Target, the DnaJ-class chaperone CbpA from bacteria (possibly one domain of it): MELKDYYAIMGVKPTDDLKTIKTAYRRLARKYHPDVSKEPDAEARFKEVAEAWEVLSDEQRRADKC
Starting antibody Fv, heavy chain (HC) and light chain (LC): VH: QVQLVQSGAEVKKPGSSVKVSCKASGGIFEDFTISWVRQAPGQGLEWMGWIVVMLDITNYAQKFQGRVIITADESSNTAYMELNSLKSEDTAVYYCAKGYNGGYGYRGYPAGNYFDIWGQGTMVTVSS VL: DIVLTQTPLSLPVSLGDQASISCRSSQSLLDDIGYNMLHWYLQKPGQSPKLLIYKASYRASGVPDRFSGSGSGTDFTLKISRVEAEDLGVYFCSQSLTSRSITFGAGTKLELK

Folding the sequences together gives this model.
């Protein structure tokens, strides 16, 4: 099983709040979105960023409601 | 349980514009992809475009490019579709529909949308 | 745009009959990981469309097992094993292979003889 550092992928710290993580996601996802990006590795980077967002947002949303 | 509730019927003159609202309840609105699909009387379904709410990225069907504006307001959980320069052939029921914000069967990738929740429809009549 | 051709356009049935509806695509609907991006909706009179089948063969929540979808690539079929009164209406196939274009078939009206 490959362990991923989702915080590093997003360029955020584990102590950052959901608002900060969401801002990072929006920036990276817009940069790499396949429908708008000109980056050569856009699709691979978008999938990586999207996975990180899904994992980190689920954990943060659960933690914030506790 | 996600629900989509649309604004009421409208009667418009040719050359005017219409803005239809689509309010979501349940779920997390910013995770949605919202599409707009219309149906002229006795006709089939025609996709107009969609918005990825979180990213504010829109795609429009070529037929509507330049006449349609799709927006979303996260603070009110409401998506909007504005259609400009109305003609009589724009008379139709307009639906909003939710896709999920994923695509590859893999979390978070926005492709392969299918519409699992539909609004009730908004009749827009364009007549002189 | 990807064109979807449904046949027949009208399908008269008796209650209890088996029904079969075809949807043919102008291009393959297989995505790069092997899912067919073809979906089926039912629109009953006076109602919004409702999802029946997604990705060619997966039944949506609450859809009875008398509905089944099959096919791959360009040729797809929706079958109803025993038609009930609540199944009457117009069936649409739809494709979502790319995020830039979503298209629908013209519809098949399932109606009593």
């Amino acid at each position: 099983m490959e362990l991923k550092d989702y915080y590093a992928i997003m360029g955020v710290k584990p102590t950052d709040d959901l608002k900060t993580i969401k801002t990072a996601y929006r920036r990276l996802a817009r940069k790499y979105h396949p429908d708008v990006s000109k980056e050569p590795d856009a699709e691979a980077r978008f999938k990586e960023v999207a996975e990180a967002w899904e994992v980190l947002s689920d954990e943060q949303r659960r933690a914030d409601k506790c | 349980q996600v629900q989509l509730v649309q604004s009421g019927a409208e009667v418009k003159k040719p050359g005017s514009s219409v803005k239809v609202s689509c309010k979501a309840s349940g779920g997390i609105f910013e995770d949605f992809t919202i599409s707009w699909v219309r149906q002229a009387p006795g006709q089939g379904l025609e996709w107009m475009g969609w918005i990825v709410v979180m990213l504010d990225i829109t795609n429009y069907a070529q037929k509507f490019q330049g006449r349609v504006i799709i927006t979303a307001d996260e603070s009110s959980n409401t998506a909007y579709m504005e259609l400009n320069s109305l003609k009589s052939e724009d008379t139709a029921v307009y639906y909003c529909a939710k896709g999920y914000n994923g695509g590859y069967g893999y979390r978070g990738y926005p492709a392969g949308n299918y519409f699992d929740i539909w609004g009730q429809g908004t009749m827009v009549t364009v007549s002189s | 745009d990807i064109v979807l051709t449904q046949t027949p356009l009208s399908l008269p049935v008796s209650l209890g009959d088996q029904a079969s509806i075809s949807c043919r695509s102008s291009q393959s609907l297989l995505d790069d990981i092997g899912y067919n991006m073809l979906h089926w909706y039912l629109q009953k009179p006076g109602q919004s469309p409702k999802l029946l089948i997604y990705k060619a063969s997966y039944r949506a929540s609450g859809v009875p097992d008398r509905f089944s979808g099959s096919g791959s690539g360009t040729d797809f079929t929706l079958k109803i094993s025993r038609v009930e009164a609540e199944d009457l209406g117009v069936y649409f196939c739809s494709q979502s292979l790319t995020s830039r274009s979503i298209t629908f078939g013209a519809g098949t009206k399932l109606e009593l003889k």

Residues are numbered sequentially along each chain, not by an antibody scheme. The structures here are models, and every gain or loss in binding is a computed estimate that no experiment has checked.

The site is mostly helical and strongly charged. Lys22, Arg26, Arg30, Lys47 and Arg61 supply positive charge; Glu43, Glu54 and Asp58 supply negative charge. Among them lie the greasier surfaces of Tyr25, Ala29, Phe46, Ala50 and Trp53. A loop adds His33, Pro34 and Asp35, the conserved HPD motif through which J-domains stimulate their Hsp70 partners.

In the starting model, HC Met54 covers Lys22, Tyr25, Arg26 and Trp53, while HC Leu55 lies beside it on the same helix. HC Asp31 pairs with Arg61. LC Ser99 and LC Arg100 reach Asp35. Each variant below is compared with the template, meaning the best design so far.

### Trial 1: HC 30, 102 and 106

This variant combines glutamate 30 to serine, glycine 102 to arginine and tyrosine 106 to arginine, all in HC. Glu30 forms salt bridges with Lys22 and Arg61, Gly102 has no steady contact, and Tyr106 rests against Glu51.

The modelled interface improves, and the variant becomes the template. HC Arg102 now pairs with Asp58 and hydrogen-bonds to the backbone of Glu54, though it also sits near the like-charged Arg61. Ser30 and Arg106 make only glancing contacts. A positive side chain probably suits this acidic patch, but the three substitutions are not separated.

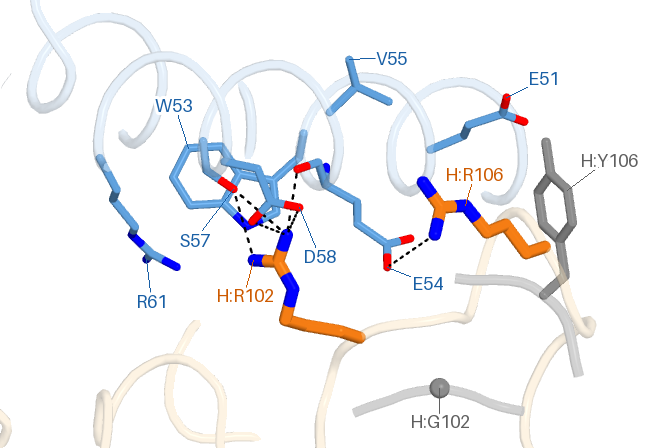
HC tyrosine 106 to arginine and glycine 102 to arginine near Glu54, Asp58 and Arg61, with old side chains gray, new ones orange and target residues blue. Dashes in these pictures mark polar contacts in a single prediction; the text goes by what most predictions agree on, which may be fewer bonds.

### Trial 2: HC 57

One substitution: HC isoleucine 57 to arginine. The isoleucine sits in CDR-H2 and lies against His33 in the target's loop.

The calculation strongly disfavors it, so the template stays. The model gives no dependable placement for Arg57, and its new contacts can't be read. A long charged side chain may simply not settle where a compact, nonpolar one was, at least with these neighbors.

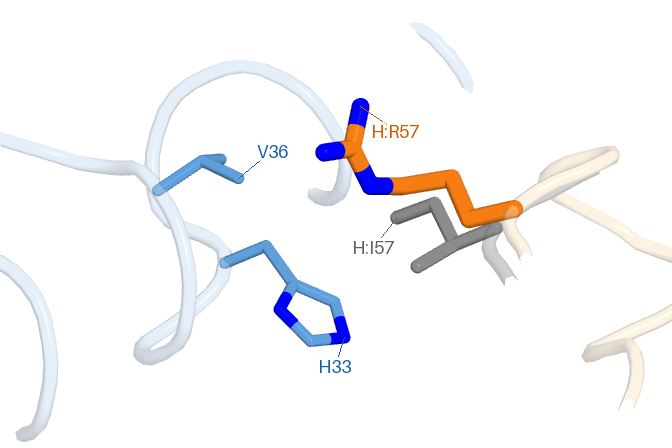
HC isoleucine 57 to arginine, with His33 and Val36.

### Trial 3: HC 50, 54 and 105

Here HC tryptophan 50 becomes threonine, methionine 54 becomes alanine and glycine 105 becomes glutamate. Trp50 grazes Asp35. Met54 covers Lys22, Tyr25, Arg26 and Trp53, and its backbone hydrogen-bonds to Arg26. Gly105 lightly touches Lys47, Ala50 and Glu51.

The variant is much less likely to bind, by the model, and is dropped. No trustworthy pose emerges for the new residues. Alanine is too short to cover what methionine covers, which may contribute, but the trio can't be pulled apart.

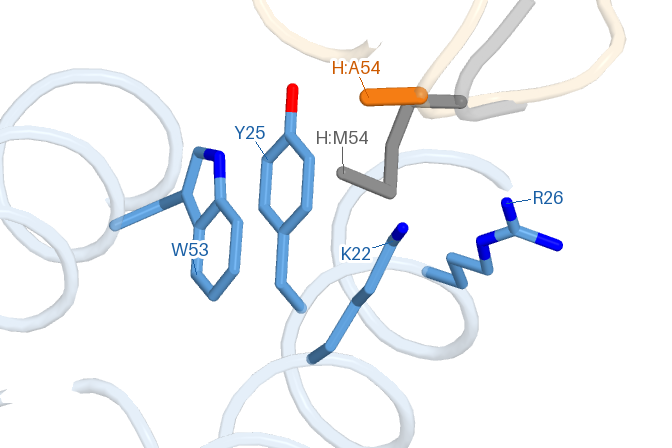
HC methionine 54 to alanine, with Lys22, Tyr25, Arg26 and Trp53.

### Trial 4: HC 101, 104 and 108

Three CDR-H3 substitutions come together: HC asparagine 101 to glutamine, tyrosine 104 to arginine and glycine 108 to proline. Asn101 brushes Tyr25, Tyr104 lies against Phe46, and Gly108 brushes Lys47.

The variant is predicted to impair binding, and the template is kept. Gln101 and Arg104 have no steady contact, whereas Pro108 rests on Lys47 and Arg106 now reaches Val55. A likely cost is the lost aromatic contact between Tyr104 and Phe46, which the new contacts don't seem to repay.

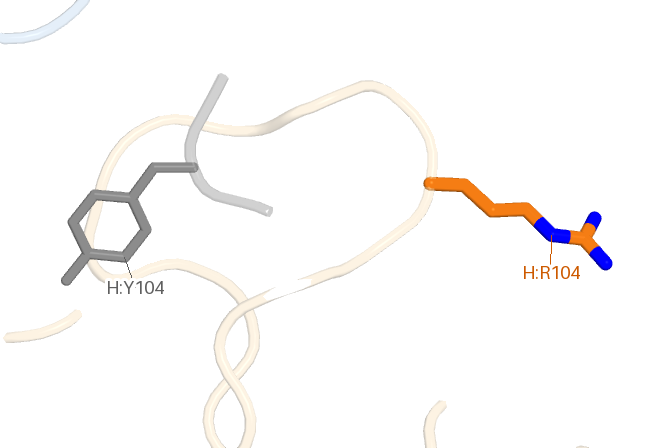
HC tyrosine 104 to arginine, with no target residue close enough to be drawn.

### Trial 5: HC 57, 104 and 105

Isoleucine 57 to arginine returns, now joined by tyrosine 104 to phenylalanine and glycine 105 to tyrosine, all in HC. As before, Ile57 lies against His33, Tyr104 against Phe46, and Gly105 makes only light contact.

This time the variant is predicted to stabilize the complex, and it becomes the template. Arg57 rests on His33 and pairs with Asp35, Phe104 moves to Lys47, and Tyr105 covers Phe46 and Ala50. Ser30 gains a hydrogen bond to Lys22. Leu55 shifts onto Phe46, giving up Tyr25, Arg26 and its backbone hydrogen bond to Arg30. Since Arg57 alone fared badly on the same template, its value appears to depend on the accompanying CDR-H3 changes.

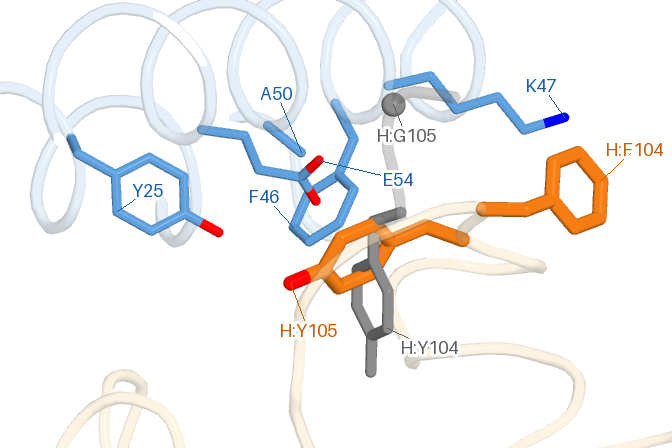
HC glycine 105 to tyrosine and tyrosine 104 to phenylalanine, with Phe46, Lys47 and Ala50.

### Trial 6: HC 54, 105 and 108

The substitutions are HC methionine 54 to arginine, tyrosine 105 to phenylalanine and glycine 108 to phenylalanine. Met54 still covers Lys22, Tyr25, Arg26 and Trp53; Tyr105 covers Phe46 and Ala50; the backbone of Gly108 hydrogen-bonds to His33.

The modelled interface deteriorates badly, and the template stands. None of the three new side chains can be placed with confidence. Arginine at 54 would bring positive charge towards Lys22 and Arg26, a plausible source of repulsion, though its share of the loss is unknown.

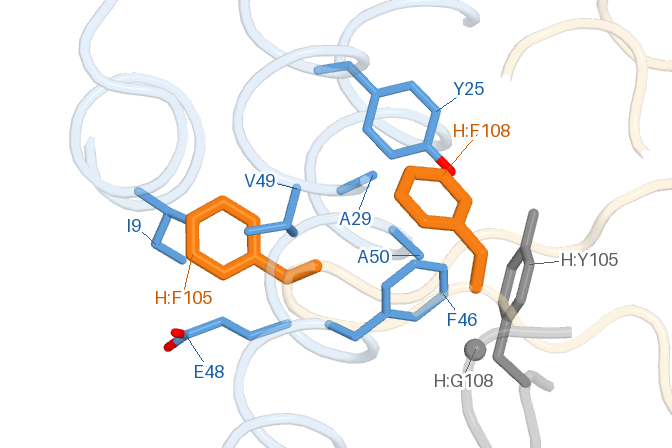
HC tyrosine 105 to phenylalanine and glycine 108 to phenylalanine, with Phe46 and Ala50.

### Trial 7: HC 55

A single substitution takes HC leucine 55 to glutamate. Leu55 lies against Ala29 and Phe46.

Binding is predicted to be impaired, so leucine remains. Glu55 keeps both neighbors and even adds a hydrogen bond to Tyr25, while Arg57 gains one to His33; Tyr109 loses its contact with His33. The likely problem is a charged group set against largely nonpolar surface, a cost that an extra hydrogen bond need not cover.

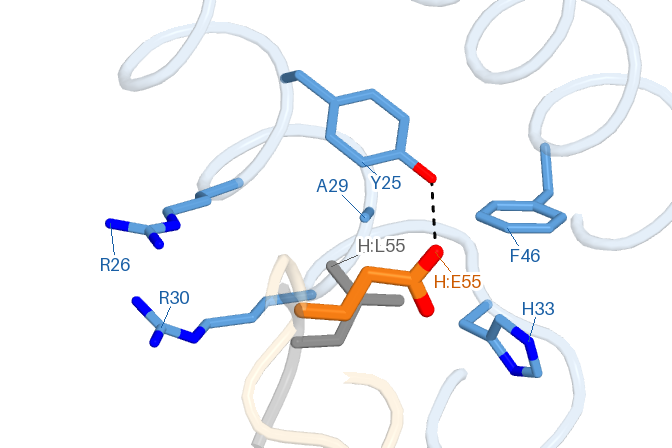
HC leucine 55 to glutamate, with Tyr25, Ala29 and Phe46.

### Trial 8: HC 103, 105 and 108

HC glycine 103 becomes arginine, tyrosine 105 becomes phenylalanine and glycine 108 becomes leucine. The two glycines hydrogen-bond through their backbones, Gly103 to Glu54 and Gly108 to His33, and Tyr105 covers Phe46 and Ala50.

The calculation disfavors this variant by a wide margin, and it goes no further. The new contacts are too uncertain to describe. Bulky side chains may not fit where glycine lets the loop come close, but the effects of the three changes remain tangled.

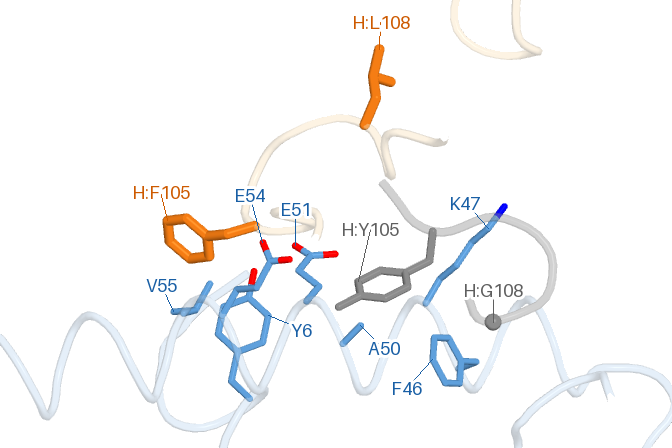
HC tyrosine 105 to phenylalanine and glycine 108 to leucine, with Phe46, Ala50 and Glu54.

### Trial 9: HC 28, 54 and 107

This variant carries HC isoleucine 28 to glutamate, methionine 54 to glutamate and arginine 107 to threonine. Ile28 rests on Arg61, Met54 holds its place over Tyr25 and Trp53 between Lys22 and Arg26, and the backbone of Arg107 hydrogen-bonds to Glu43.

It is predicted to destabilize the complex severely, leaving the template unchanged. Again the model offers no reliable placement. Glutamate 54 has basic residues nearby, yet it would replace a nonpolar side chain beside two aromatic rings, which may outweigh any charge pairing.

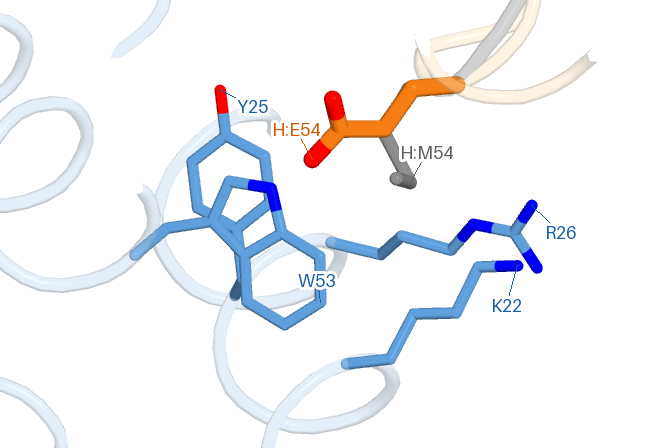
HC methionine 54 to glutamate, with Lys22, Tyr25, Arg26 and Trp53.

### Trial 10: HC 31, 55 and 109

Aspartate 31 to glutamate, leucine 55 to tyrosine and tyrosine 109 to phenylalanine are made together in HC. Asp31 pairs with Arg61, Leu55 lies against Ala29 and Phe46, and Tyr109 touches His33 and Asp35 while hydrogen-bonding to the latter.

By the model, this variant is far less likely to bind, and it is set aside. Its new contacts are unresolved. Phenylalanine lacks the hydroxyl needed to keep the hydrogen bond to Asp35, one possible factor among three changes.

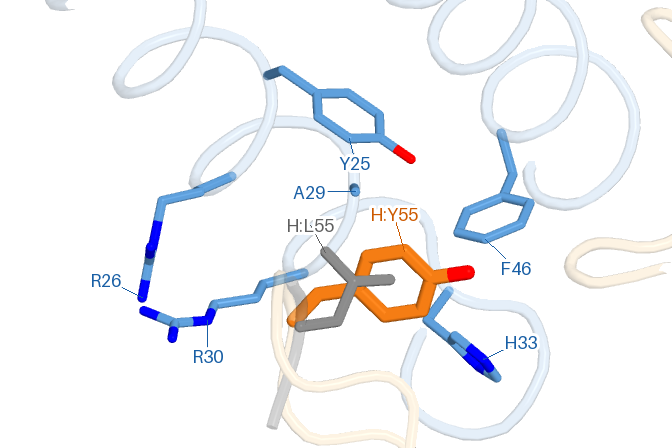
HC leucine 55 to tyrosine, with Tyr25, Ala29 and Phe46.

### Trial 11: HC 30, 31 and 55

Aspartate 31 to glutamate and leucine 55 to tyrosine appear again, this time with HC serine 30 to leucine. Ser30 hydrogen-bonds to Lys22; the other two contacts are as in the previous trial.

The modelled interface is again much worse, and the template survives. No confident contacts can be assigned. Leucine's side chain cannot hydrogen-bond to Lys22, which may hurt, but the two shared substitutions are equally open to suspicion.

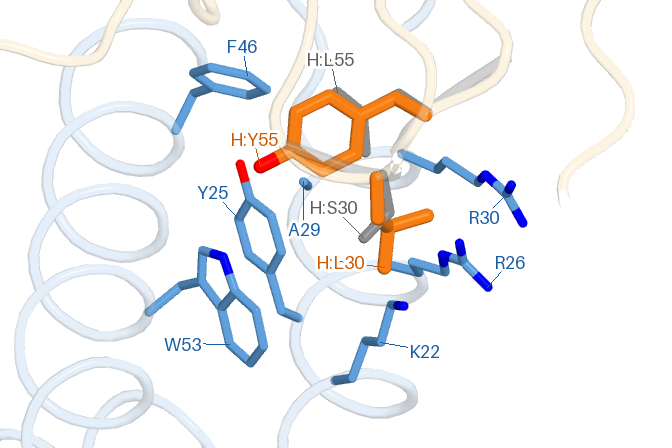
HC leucine 55 to tyrosine and serine 30 to leucine, with Lys22, Ala29 and Phe46.

### Trial 12: HC 30

Now HC serine 30 changes alone, to tyrosine. The serine's contact is its hydrogen bond to Lys22.

The substitution is strongly disfavored by the calculation, and serine stays. Tyrosine's position is unresolved in the model. Because tyrosine also has a hydroxyl, size is the likelier difficulty: a large ring may not fit where a small side chain does.

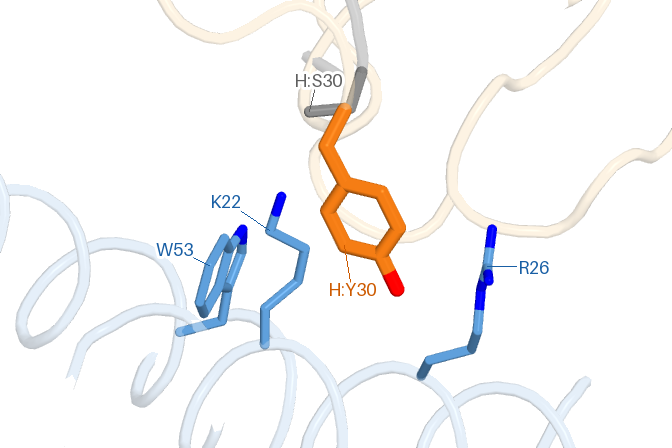
HC serine 30 to tyrosine, with Lys22, Arg26 and Trp53.

### Trial 13: HC 102, 103 and 109

The trio is HC arginine 102 to lysine, glycine 103 to lysine and tyrosine 109 to aspartate. Arg102 pairs with Asp58 and hydrogen-bonds to Ser57 and the Glu54 backbone. Gly103 uses its own backbone to hydrogen-bond to Glu54, and Tyr109 contacts His33 and Asp35.

Binding is predicted to weaken, and the template is retained. Lys102 keeps the salt bridge to Asp58 but loses both hydrogen bonds; Lys103 only grazes Glu54. Asp109 hydrogen-bonds to His33 but sits close to Asp35, where like charges probably repel.

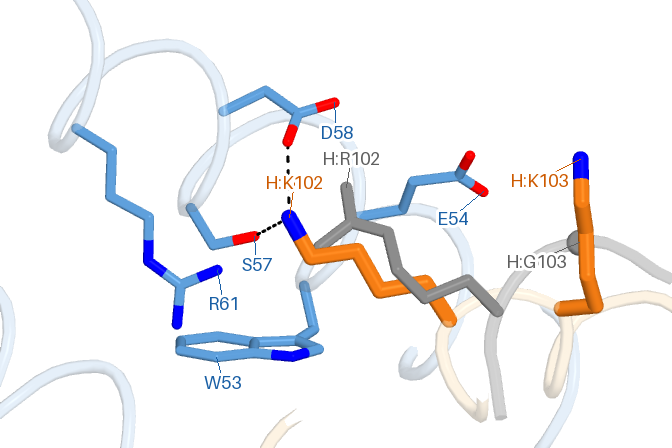
HC arginine 102 to lysine and glycine 103 to lysine, with Glu54, Ser57 and Asp58.

### Trial 14: LC 37

The next substitution is in the light chain: LC methionine 37 to leucine, in CDR-L1. Met37 has no steady contact with the target.

The variant is predicted to improve binding and becomes the template. Leu37 doesn't touch the target either. Elsewhere, HC Tyr105 gains a hydrogen bond to Glu54, while HC Arg102 loses those to Ser57 and the Glu54 backbone. These mixed shifts don't clearly explain the gain.

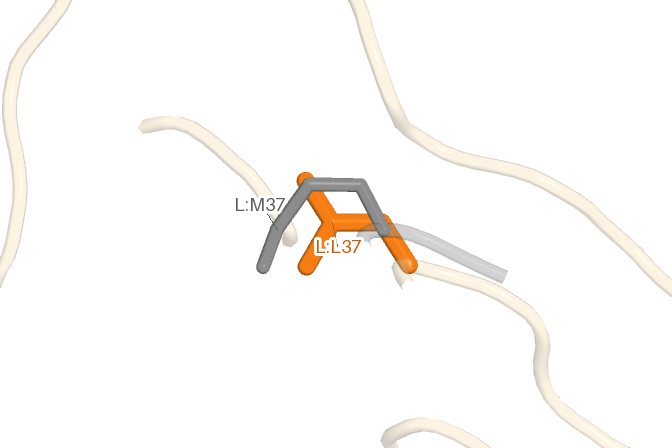
LC methionine 37 to leucine, with no target residue close enough to be drawn.

### Trial 15: HC 30, 102 and 109

Serine 30 to lysine, arginine 102 to tyrosine and tyrosine 109 to arginine are combined in HC. Ser30 hydrogen-bonds to Lys22, Arg102 rests on Glu54 and pairs with Asp58, and Tyr109 contacts His33 and Asp35.

The complex is predicted to be greatly destabilized, so the template holds. The new side chains have no dependable pose. Tyrosine 102 cannot supply the positive charge that pairs with Asp58, a probable but unisolated loss.

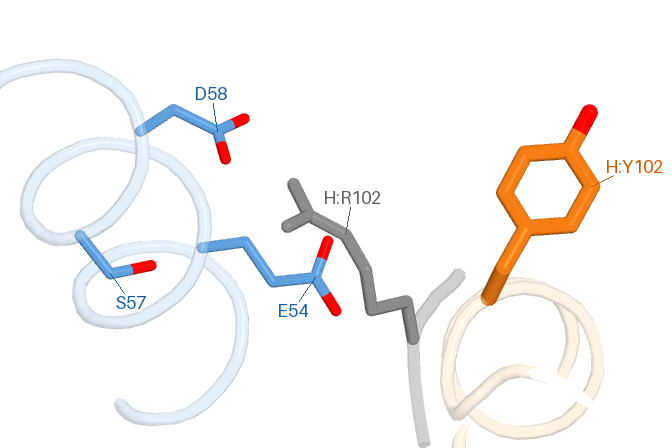
HC arginine 102 to tyrosine, with Glu54, Ser57 and Asp58.

### The final design and what this target wants

The best design is the template from trial 14, carrying seven substitutions: VH: QVQLVQSGAEVKKPGSSVKVSCKASGGIFSDFTISWVRQAPGQGLEWMGWIVVMLDRTNYAQKFQGRVIITADESSNTAYMELNSLKSEDTAVYYCAKGYNRGFYRRGYPAGNYFDIWGQGTMVTVSS VL: DIVLTQTPLSLPVSLGDQASISCRSSQSLLDDIGYNLLHWYLQKPGQSPKLLIYKASYRASGVPDRFSGSGSGTDFTLKISRVEAEDLGVYFCSQSLTSRSITFGAGTKLELK

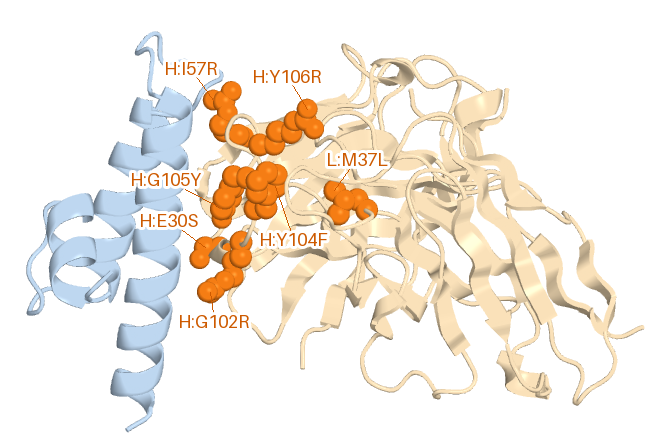
The whole final complex, target pale blue and binder pale orange, with the side chains that differ from the start as orange spheres.

It is predicted to bind far better than the start, with moderate confidence in the modelled interface, whose main contacts all come from HC.

The predictions favor a long, nonpolar side chain at HC 54, over Tyr25 and Trp53; alanine, arginine and glutamate all appear in losing combinations. At HC 55 they favor leucine against Ala29 and Phe46. Glutamate loses there on its own, and tyrosine loses only in company.

Charge helps when it meets its opposite. Arginine at HC 102 faces Asp58, and arginine at HC 57 faces Asp35, but the latter is favored only alongside Phe104 and Tyr105. Aspartate at HC 31 pairs with Arg61, and both variants with glutamate there fare badly, though never in isolation.

Tyrosines at HC 105 and 109 combine aromatic surface with a hydroxyl, and every variant replacing either one loses. At HC 30, small and polar looks best: tyrosine alone is strongly disfavored. Glycines 103 and 108 are best left alone, since bulkier replacements appear only in losing variants. What to avoid, then, is charge on the greasy helix surface, bulk at tight positions, and negative charge beside Asp35.